The binder covers a largely hydrophobic patch on a DUF3211 domain-containing protein from Sulfolobaceae. Aromatic side chains project from a helical stretch of the target, neighbouring loops and strands add valine, methionine and proline, and lysines offer charged partners.

The target sequence is: MLVEKDVRISHEWNAIIEILSDPYFTLPRLFPPIKKVNRNGESFECEGKFVGMRFTMRGNIYRSTDLITFIFSLRAGGGLGNGKLMINSESEVLKLIFSYEGWMNRFSKTFFMSKWFDNFAKNLNEEIRLERIRRKI

The starting design, a helical minibinder of 77 residues, is: MSKIKKEILSMPKENQKKFTKLVDILMQGGDNTMEEVKKLGISAEELEKFFKNVLGEPPEVLQNLLKFFKEEKKKEQ

Backbone model:
Amino acid sequence: MLVEKDVRISHEWNAIIEILSDPYFTLPRLFPPIKKVNRNGESFECEGKFVGMRFTMRGNIYRSTDLITFIFSLRAGGGLGNGKLMINSESEVLKLIFSYEGWMNRFSKTFFMSKWFDNFAKNLNEEIRLERIRRKI
Amino acid sequence: MSKIKKEILSMPKENQKKFTKLVDILMQGGDNTMEEVKKLGISAEELEKFFKNVLGEPPEVLQNLLKFFKEEKKKEQ
């Protein structure tokens, strides 16, 4: 599947890249079934439960001047998956670009194609504001 | 998107509320998902019909949900 979402942002990019490249912030907020995140440098592991089925994710975070990329593999009892989340800056707009194939692809597409990303985008400016206060940035 | 919304809107108003909550619960995930779904009061037959109408044949998801409902009936007996 492929999901694209544009978000108008009222925060400076230096704050955005610091907060959104943090898997502890971004991944559970975008994908609520992710319940545990562990980070080791630019690698991360996630655990969660989706429709009664446990899954784990392992991946890496890549950052450049105007792009954040999460690349990951997913393992569950019912199969495997691979995904990529790109967060690209263009002026005052963030472009969220997500691709995924494998385990639960059709179910996730039907139920979550827009809802997870719409909810994430709707709350993003306020969540970043609160996180900047917490981090004093 | 419209498959889920169309299917829900085709129901009586009380069931529209239950199935809207069902979708929200599934979106959140976590350990308590099945217990929260049980509290909605949706029958196994209604649940099976909903998933078949929206997803076609998603055996894994449907199997997990039906298995939970069957095990809960055993405990109540």
């Amino acid at each position: 599947m492929l999901v694209e979402k544009d978000v108008r942002i009222s925060h400076e990019w230096n704050a955005i890249i610091e907060i959104l490249s943090d898997p502890y912030f971004t991944l559970p907020r975008l994908f609520p079934p992710i319940k545990k995140v562990n980070r080791n440098g630019e690698s991360f592991e996630c655990e969660g439960k989706f429709v009664g089925m446990r899954f784990t994710m392992r991946g890496n975070i890549y950052r450049s001047t105007d792009l954040i990329t999460f690349i990951f593999s997913l393992r569950a009892g019912g199969g495997l998956g691979n995904g990529k989340l790109m967060i690209n800056s263009e002026s005052e707009v963030l472009k969220l670009i997500f691709s995924y194939e494998g385990w639960m692809n059709r179910f996730s597409k039907t139920f979550f194609m827009s809802k997870w990303f719409d909810n994430f985008a709707k709350n993003l400016n306020e969540e970043i504001r609160l996180e900047r206060i917490r981090r004093k940035i | 998107m419209s498959k889920i919304k169309k299917e829900i809107l085709s129901m009586p108003k009380e069931n529209q509320k239950k199935f809207t909550k069902l979708v929200d619960i599934l979106m959140q995930g976590g350990d308590n998902t099945m217990e929260e779904v049980k509290k909605l009061g949706i029958s196994a037959e209604e649940l099976e019909k909903f998933f078949k109408n929206v997803l076609g044949e998603p055996p894994e998801v449907l199997q997990n949900l039906l298995k939970f409902f069957k095990e809960e009936k055993k405990k109540e007996q």

Every structure and every effect on binding described here is computed by a predictive model, not measured.

At the start, the binder's fourth helix lies against the target's Phe107, Thr110 and Phe111, and its second helix meets the target's Phe112, Lys115 and Trp116. The loop after that second helix runs beside the target's Lys49, while the third and fifth helices cover the region around the target's Val51. Each step edits the running best, initially the starting design.

## Step 1: F50H, F51L, L55N

All three edits fall in the binder's fourth helix. Phe50 touches the target's Phe111, Phe51 its Phe107 and Phe111, and Leu55 both rings plus its Thr110 and Arg106. The predicted effect on affinity is detrimental. The model finds no reliable placement for the variant, probably because polar histidine and asparagine cover an aromatic surface poorly, though the edits cannot be separated.

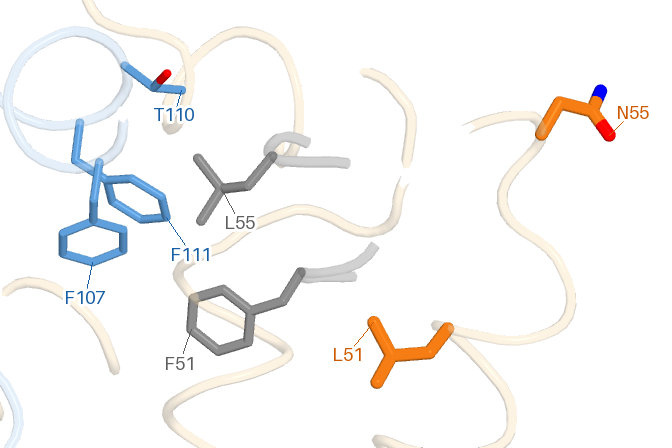
L55N and F51L are laid onto the earlier design's pose near target Phe107, Thr110 and Phe111, with old side chains gray, new ones orange and target residues blue. Dashes in these pictures mark polar contacts in a single prediction; a bond that most other predictions lack is treated as absent in the text.

## Step 2: I4V, V61P

Ile4, in the binder's first helix, rests on the target's Thr110 and Phe111, and Val61, in the fifth, on the target's Met53 and Met104. According to the structural model, the pair increases binding, and both edits are carried forward. The new residues keep the same partners, and binder Val23 now reaches target Phe112. Proline may steady the start of its helix, or the smaller valine may allow closer seating.

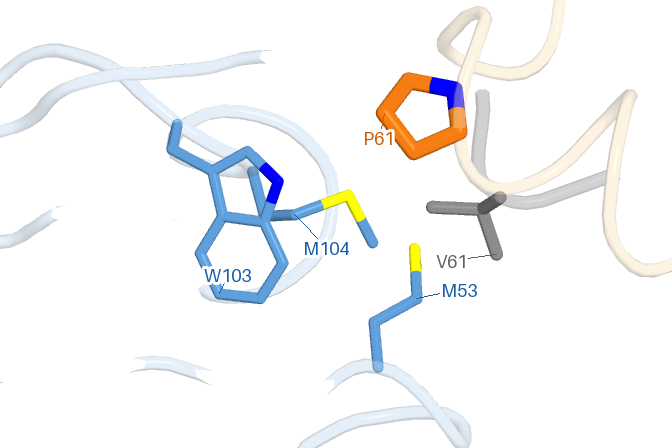
V61P is shown beside target Met53, Trp103 and Met104, with the old binder laid onto the new pose.

## Step 3: D31L

Asp31, in the loop after the binder's second helix, forms a salt bridge with the target's Lys49. The binder carrying D31L is predicted to underperform the running best by a wide margin. No dependable complex emerges. Leucine cannot pair with a positive charge, and in this background nothing appears to make up for that.

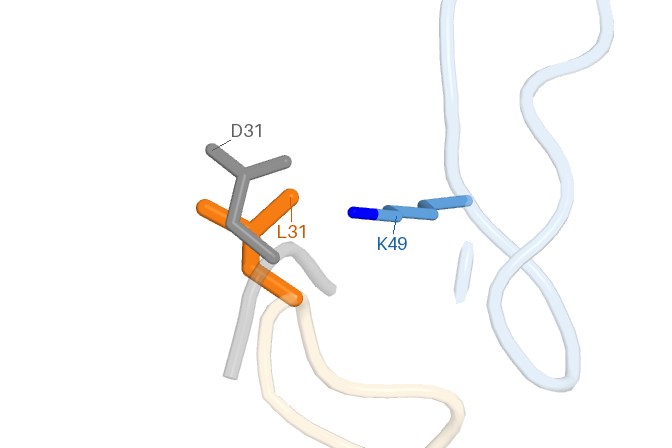
D31L is shown next to target Lys49.

## Step 4: D24Q, L26V, P59R

In the binder's second helix, Asp24 pairs with target Lys115, and Leu26 touches target Val51 and Phe112. Pro59, in a binder loop, sits on target Met104. Carrying these edits, the binder is expected to bind far worse than the running best. Its position becomes uncertain. The lost charge, the shorter branched valine and the bulky arginine are all plausible causes.

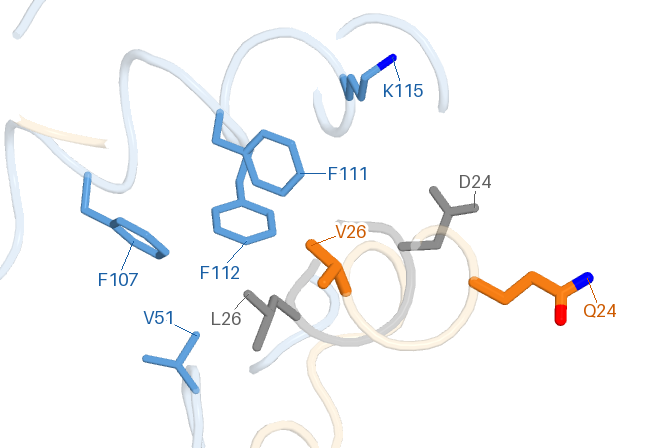
L26V and D24Q appear with target Val51, Phe107, Phe111, Phe112 and Lys115.

## Step 5: M27D, P58I

Met27, in the binder's second helix, lies against the target's Phe112, Lys115 and Trp116, and its backbone hydrogen-bonds to that tryptophan. Binder Pro58, in a loop, has no lasting contact. In this binder, the edits sharply reduce modelled binding. There is no settled pose to inspect, but pushing a carboxylate against aromatic rings is the likelier problem.

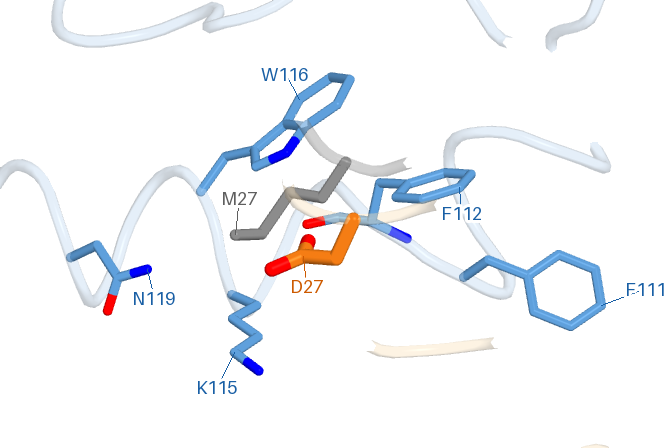
M27D is shown among target Phe111, Phe112, Lys115, Trp116 and Asn119.

## Step 6: L26F, Q28V, F50W

Binder Leu26 contacts target Val51 and Phe112, and binder Phe50 contacts target Phe111. Gln28, ending the binder's second helix, touches target Pro32 and makes a backbone hydrogen bond to target Lys35. The variant's affinity is estimated to be much lower than that of the running best. The model cannot seat it convincingly. Two enlarged side chains may crowd the interface, and valine is also a weaker helix former than glutamine.

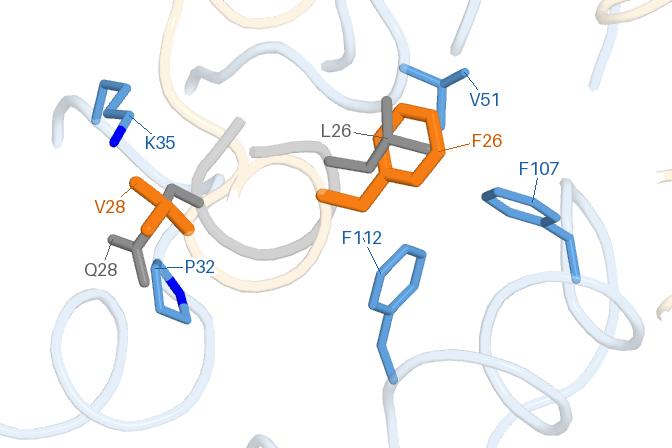
L26F and Q28V are laid onto the earlier design's pose near target Pro32, Lys35, Val51, Phe107 and Phe112.

## Step 7: L26N, M27L, V54S

The binder's Leu26 and Met27 share target Phe112 among their partners, and Val54, in its fourth helix, touches target Phe111. The computed effect on affinity is strongly detrimental. No clear binding mode remains. Asparagine and serine presumably strip away hydrophobic cover, and their presence prevents any judgement of M27L alone.

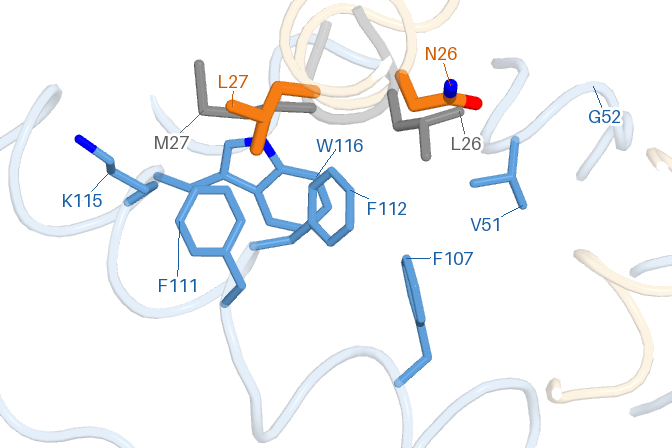
M27L and L26N appear with target residues including Val51, Phe112, Lys115 and Trp116.

## Step 8: Q28A, F51Y

Binder Gln28 meets target Pro32 and Lys35, and binder Phe51 meets target Phe107 and Phe111. According to the model, these edits greatly decrease binding. The complex is poorly defined, so contacts offer no explanation. Burying the tyrosine hydroxyl could be costly, as could losing the glutamine's packing.

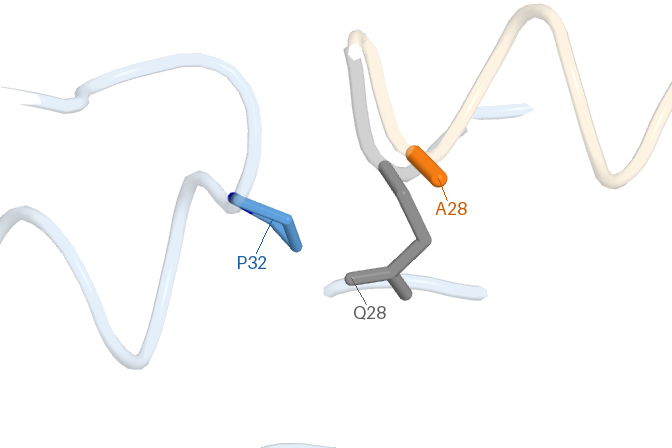
Q28A is shown beside target Pro32.

## Step 9: L26M

Here binder Leu26, which lies against target Val51 and Phe112, changes alone. The binder carrying L26M is predicted to outperform the running best, and replaces it. Methionine keeps both partners and adds target Phe107. Its longer, unbranched chain probably reaches between the rings in a way leucine cannot.

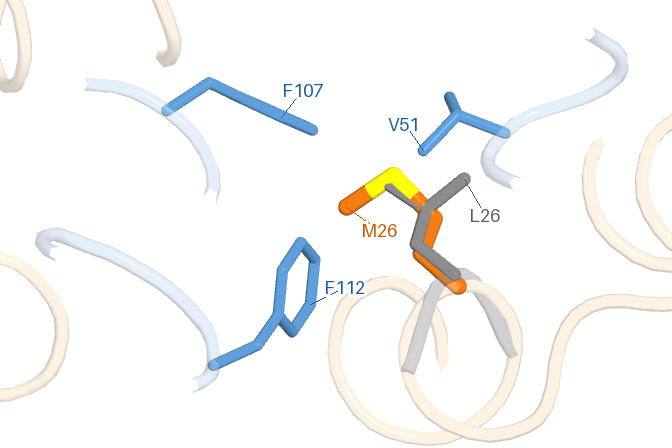
L26M is shown with target Val51, Phe107 and Phe112.

## Step 10: M34F, V54L, F69L

Met34, in the binder's third helix, touches target Gly52, and binder Val54 touches target Phe111. Phe69, in the binder's fifth helix, makes no consistent contact. Carrying these edits, the binder is expected to bind better than the running best, and all three are kept.

Binder Phe34 covers target Val51 as well as Gly52, binder Leu54 stays on target Phe111, and binder Leu69 remains without a partner. Target Val51 gains binder Pro61 and loses binder Met26, while binder Phe51 leaves target Phe107. A flat ring may suit the exposed backbone at a glycine, but no single edit can take the credit.

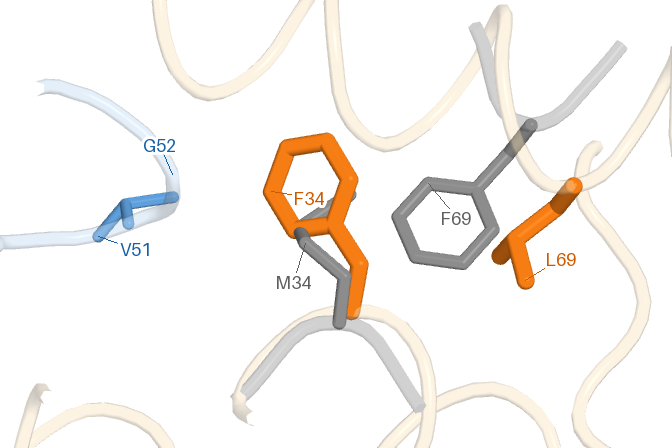
M34F and F69L are shown, along with target Val51 and Gly52.

## Step 11: L55K

Binder Leu55 sits against the target's Phe107, Thr110 and Phe111. In this binder, L55K reduces predicted binding. The lysine finds no stable partner. Binder Phe51 and Pro59 pick up target Phe107, and binder Met26 regains target Val51, but this apparently cannot replace a leucine on the aromatic patch.

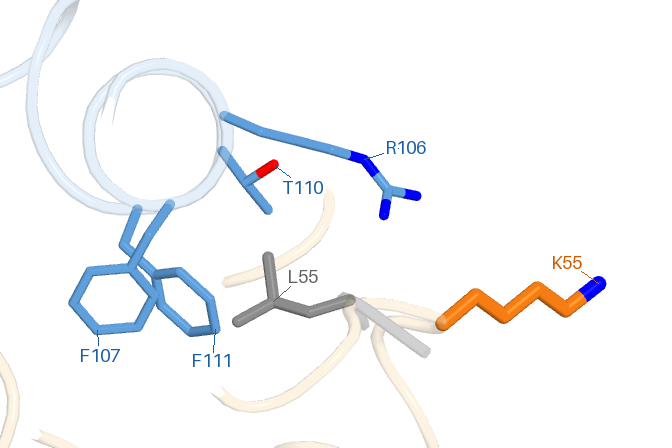
L55K is shown near target Arg106, Phe107, Thr110 and Phe111.

## Step 12: V4A, M26L, F34M

Binder Val4 touches the target's Thr110 and Phe111, Met26 its Phe107 and Phe112, and Phe34 its Val51 and Gly52. The variant's affinity is estimated to be far below that of the running best. Each position gives something up: Ala4 loses target Thr110, Leu26 trades target Phe107 for Val51, and Met34 keeps only target Gly52. Although binder Leu62 picks up target Val51, thinner packing overall is the likely cause.

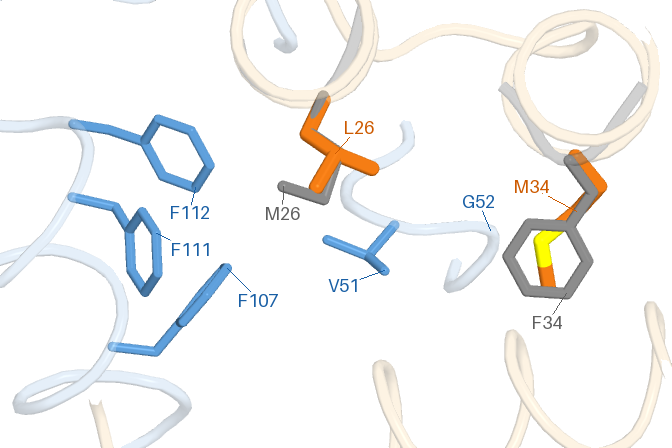
M26L and F34M appear with target Val51, Gly52, Phe107, Phe111 and Phe112.

## Step 13: M26I, Q28S, D31L

Binder Met26 lies on target Phe107 and Phe112, the backbone of Gln28 bonds to target Lys35, and Asp31 pairs with target Lys49. The predicted effect on affinity is detrimental.

Ile26 shifts to target Phe50 and Phe107, Ser28 only grazes target Pro32, and Leu31 lies along target Lys35 and Lys49. Binder Val23 and Met27 both leave target Phe112, and the binder loop exchanges its backbone bond to Lys49 for one to Lys35. So leucine at position 31 can be accommodated in this setting, but the rearranged interface seems not to repay the lost salt bridge and aromatic packing.

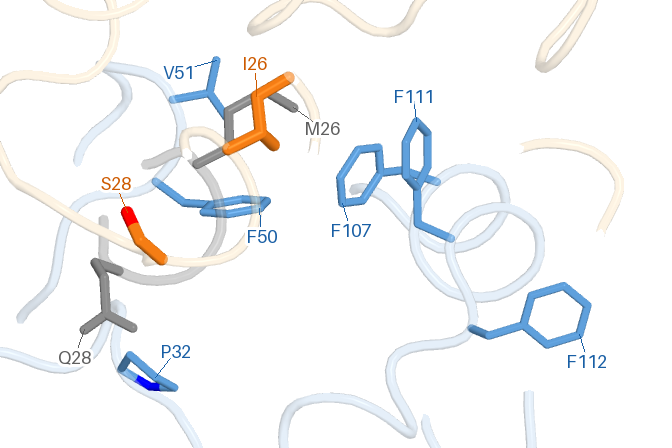
M26I and Q28S appear with target residues including Pro32, Phe50, Phe107 and Phe112.

## Step 14: M26L, Q28M, P61V

Binder Met26 again starts on target Phe107 and Phe112, and Gln28 on target Lys35, while binder Pro61 touches target Val51, Met53 and Met104. According to the model, the combination markedly decreases binding. Leu26 retains only target Phe112, and binder Pro59 loses target Met104. Yet Val61 keeps its partners, Met28 adds target Pro32, and binder Asp31 gains a salt bridge to target Arg54. The contacts hardly explain so large a drop, though its direction agrees with the earlier preference for methionine at position 26.

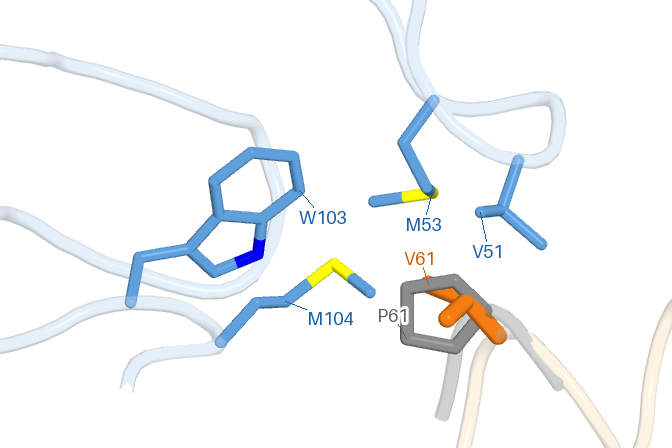
P61V is shown with target Val51, Met53, Trp103 and Met104.

## Step 15: G29F

Gly29, just past the binder's second helix, only brushes the target's Pro33, Lys35 and Lys49. The binder carrying G29F is predicted to fall far short of the running best. It no longer docks in a trustworthy way, which suggests that this turn has no room for a large ring.

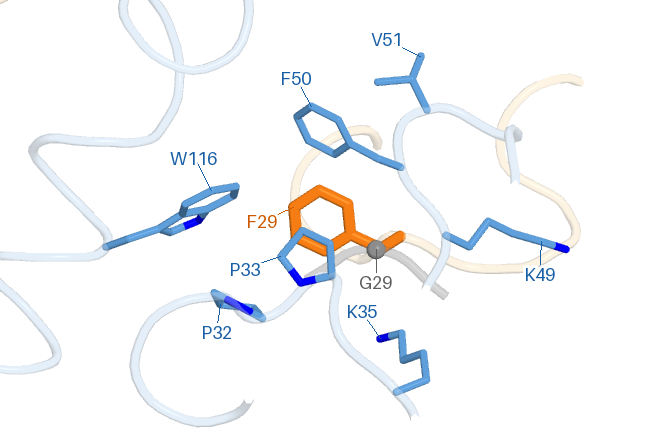
G29F is shown among target residues including Pro32, Pro33, Lys35 and Lys49.

## Step 16: V4G, D24K, A44D

Binder Val4 rests on target Thr110 and Phe111, and binder Asp24 pairs with target Lys115. Ala44, in the binder's fourth helix, has no regular target partner. Carrying these edits, the binder is expected to bind much worse than the running best. Its placement is unresolved. Glycine removes a packing side chain and lysine sets like charges together, and either could account for the loss.

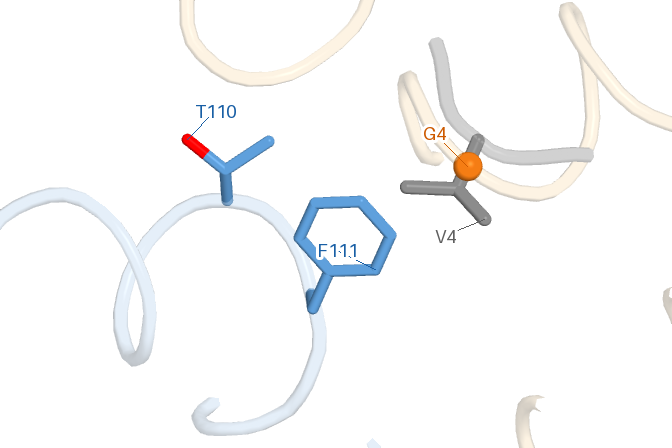
V4G is laid onto the earlier design's pose beside target Thr110 and Phe111.

## Step 17: V23L, G29P

Val23, in the binder's second helix, touches target Phe111 and Phe112, and binder Gly29 skims target Pro33, Lys35 and Lys49. In this binder, the edits reduce computed binding.

Leu23 keeps its partners, Pro29 presses on the residues that glycine skimmed, and binder Met26 gains packing and a backbone bond with target Val51. However, binder Met27, while gaining target Pro32, loses target Lys115 and its bond to target Trp116, and binder Gln28 loses its bond to target Lys35. The new packing may come at the price of displacing the helix end.

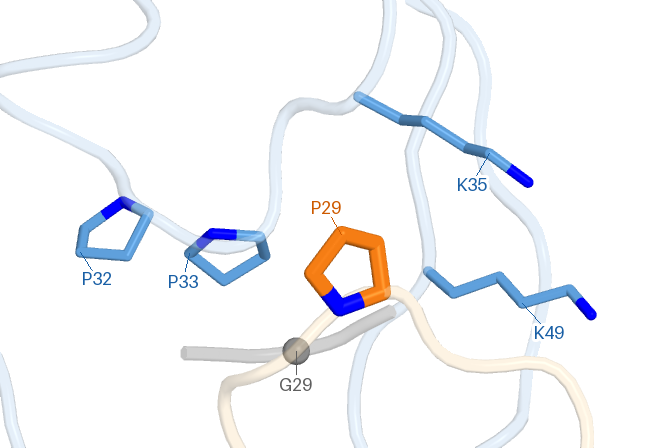
G29P is shown with target Pro32, Pro33, Lys35 and Lys49.

## What this target wants

The overall best is the design from step 10, which carries I4V, L26M, M34F, V54L, V61P and F69L. It is predicted to bind far better than the starting design, through a well-defined interface.

Its sequence is: MSKVKKEILSMPKENQKKFTKLVDIMMQGGDNTFEEVKKLGISAEELEKFFKNLLGEPPEPLQNLLKFLKEEKKKEQ

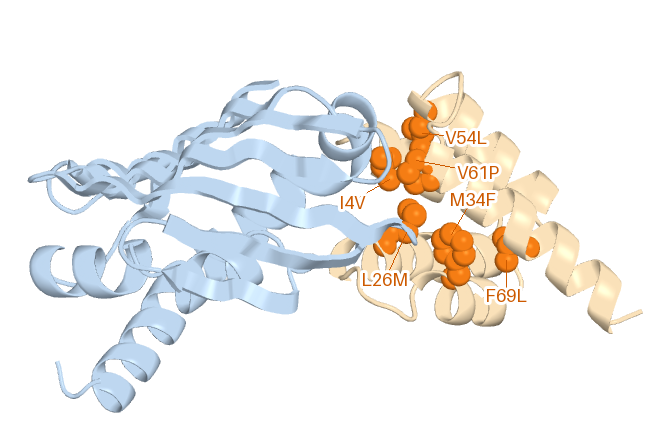
The whole final complex is shown with the target pale blue, the binder pale orange and the side chains that differ from the start as orange spheres.

The predictions favor close hydrophobic cover of the target's Phe107, Phe111 and Phe112. The clearest evidence, from single edits, supports a flexible methionine at binder position 26 and leucine over lysine at 55. The binder's Val4, Val23, Phe50, Phe51 and Leu54 complete that cover, and its Met27 extends it to target Trp116. Around target Val51, the favored design has an aromatic ring at binder position 34 and proline at 61, although each arrived with other edits.

At the polar edge, the predictions favor acidic residues at binder positions 24 and 31, facing target Lys115 and Lys49, with only the latter tested alone. They also favor glycine at binder position 29 and intact backbone hydrogen bonds to target Trp116, Lys35 and Lys49. They disfavor polar or charged side chains on the aromatic patch, bulk in the turn after the second helix, and new contacts gained at the expense of those hydrogen bonds.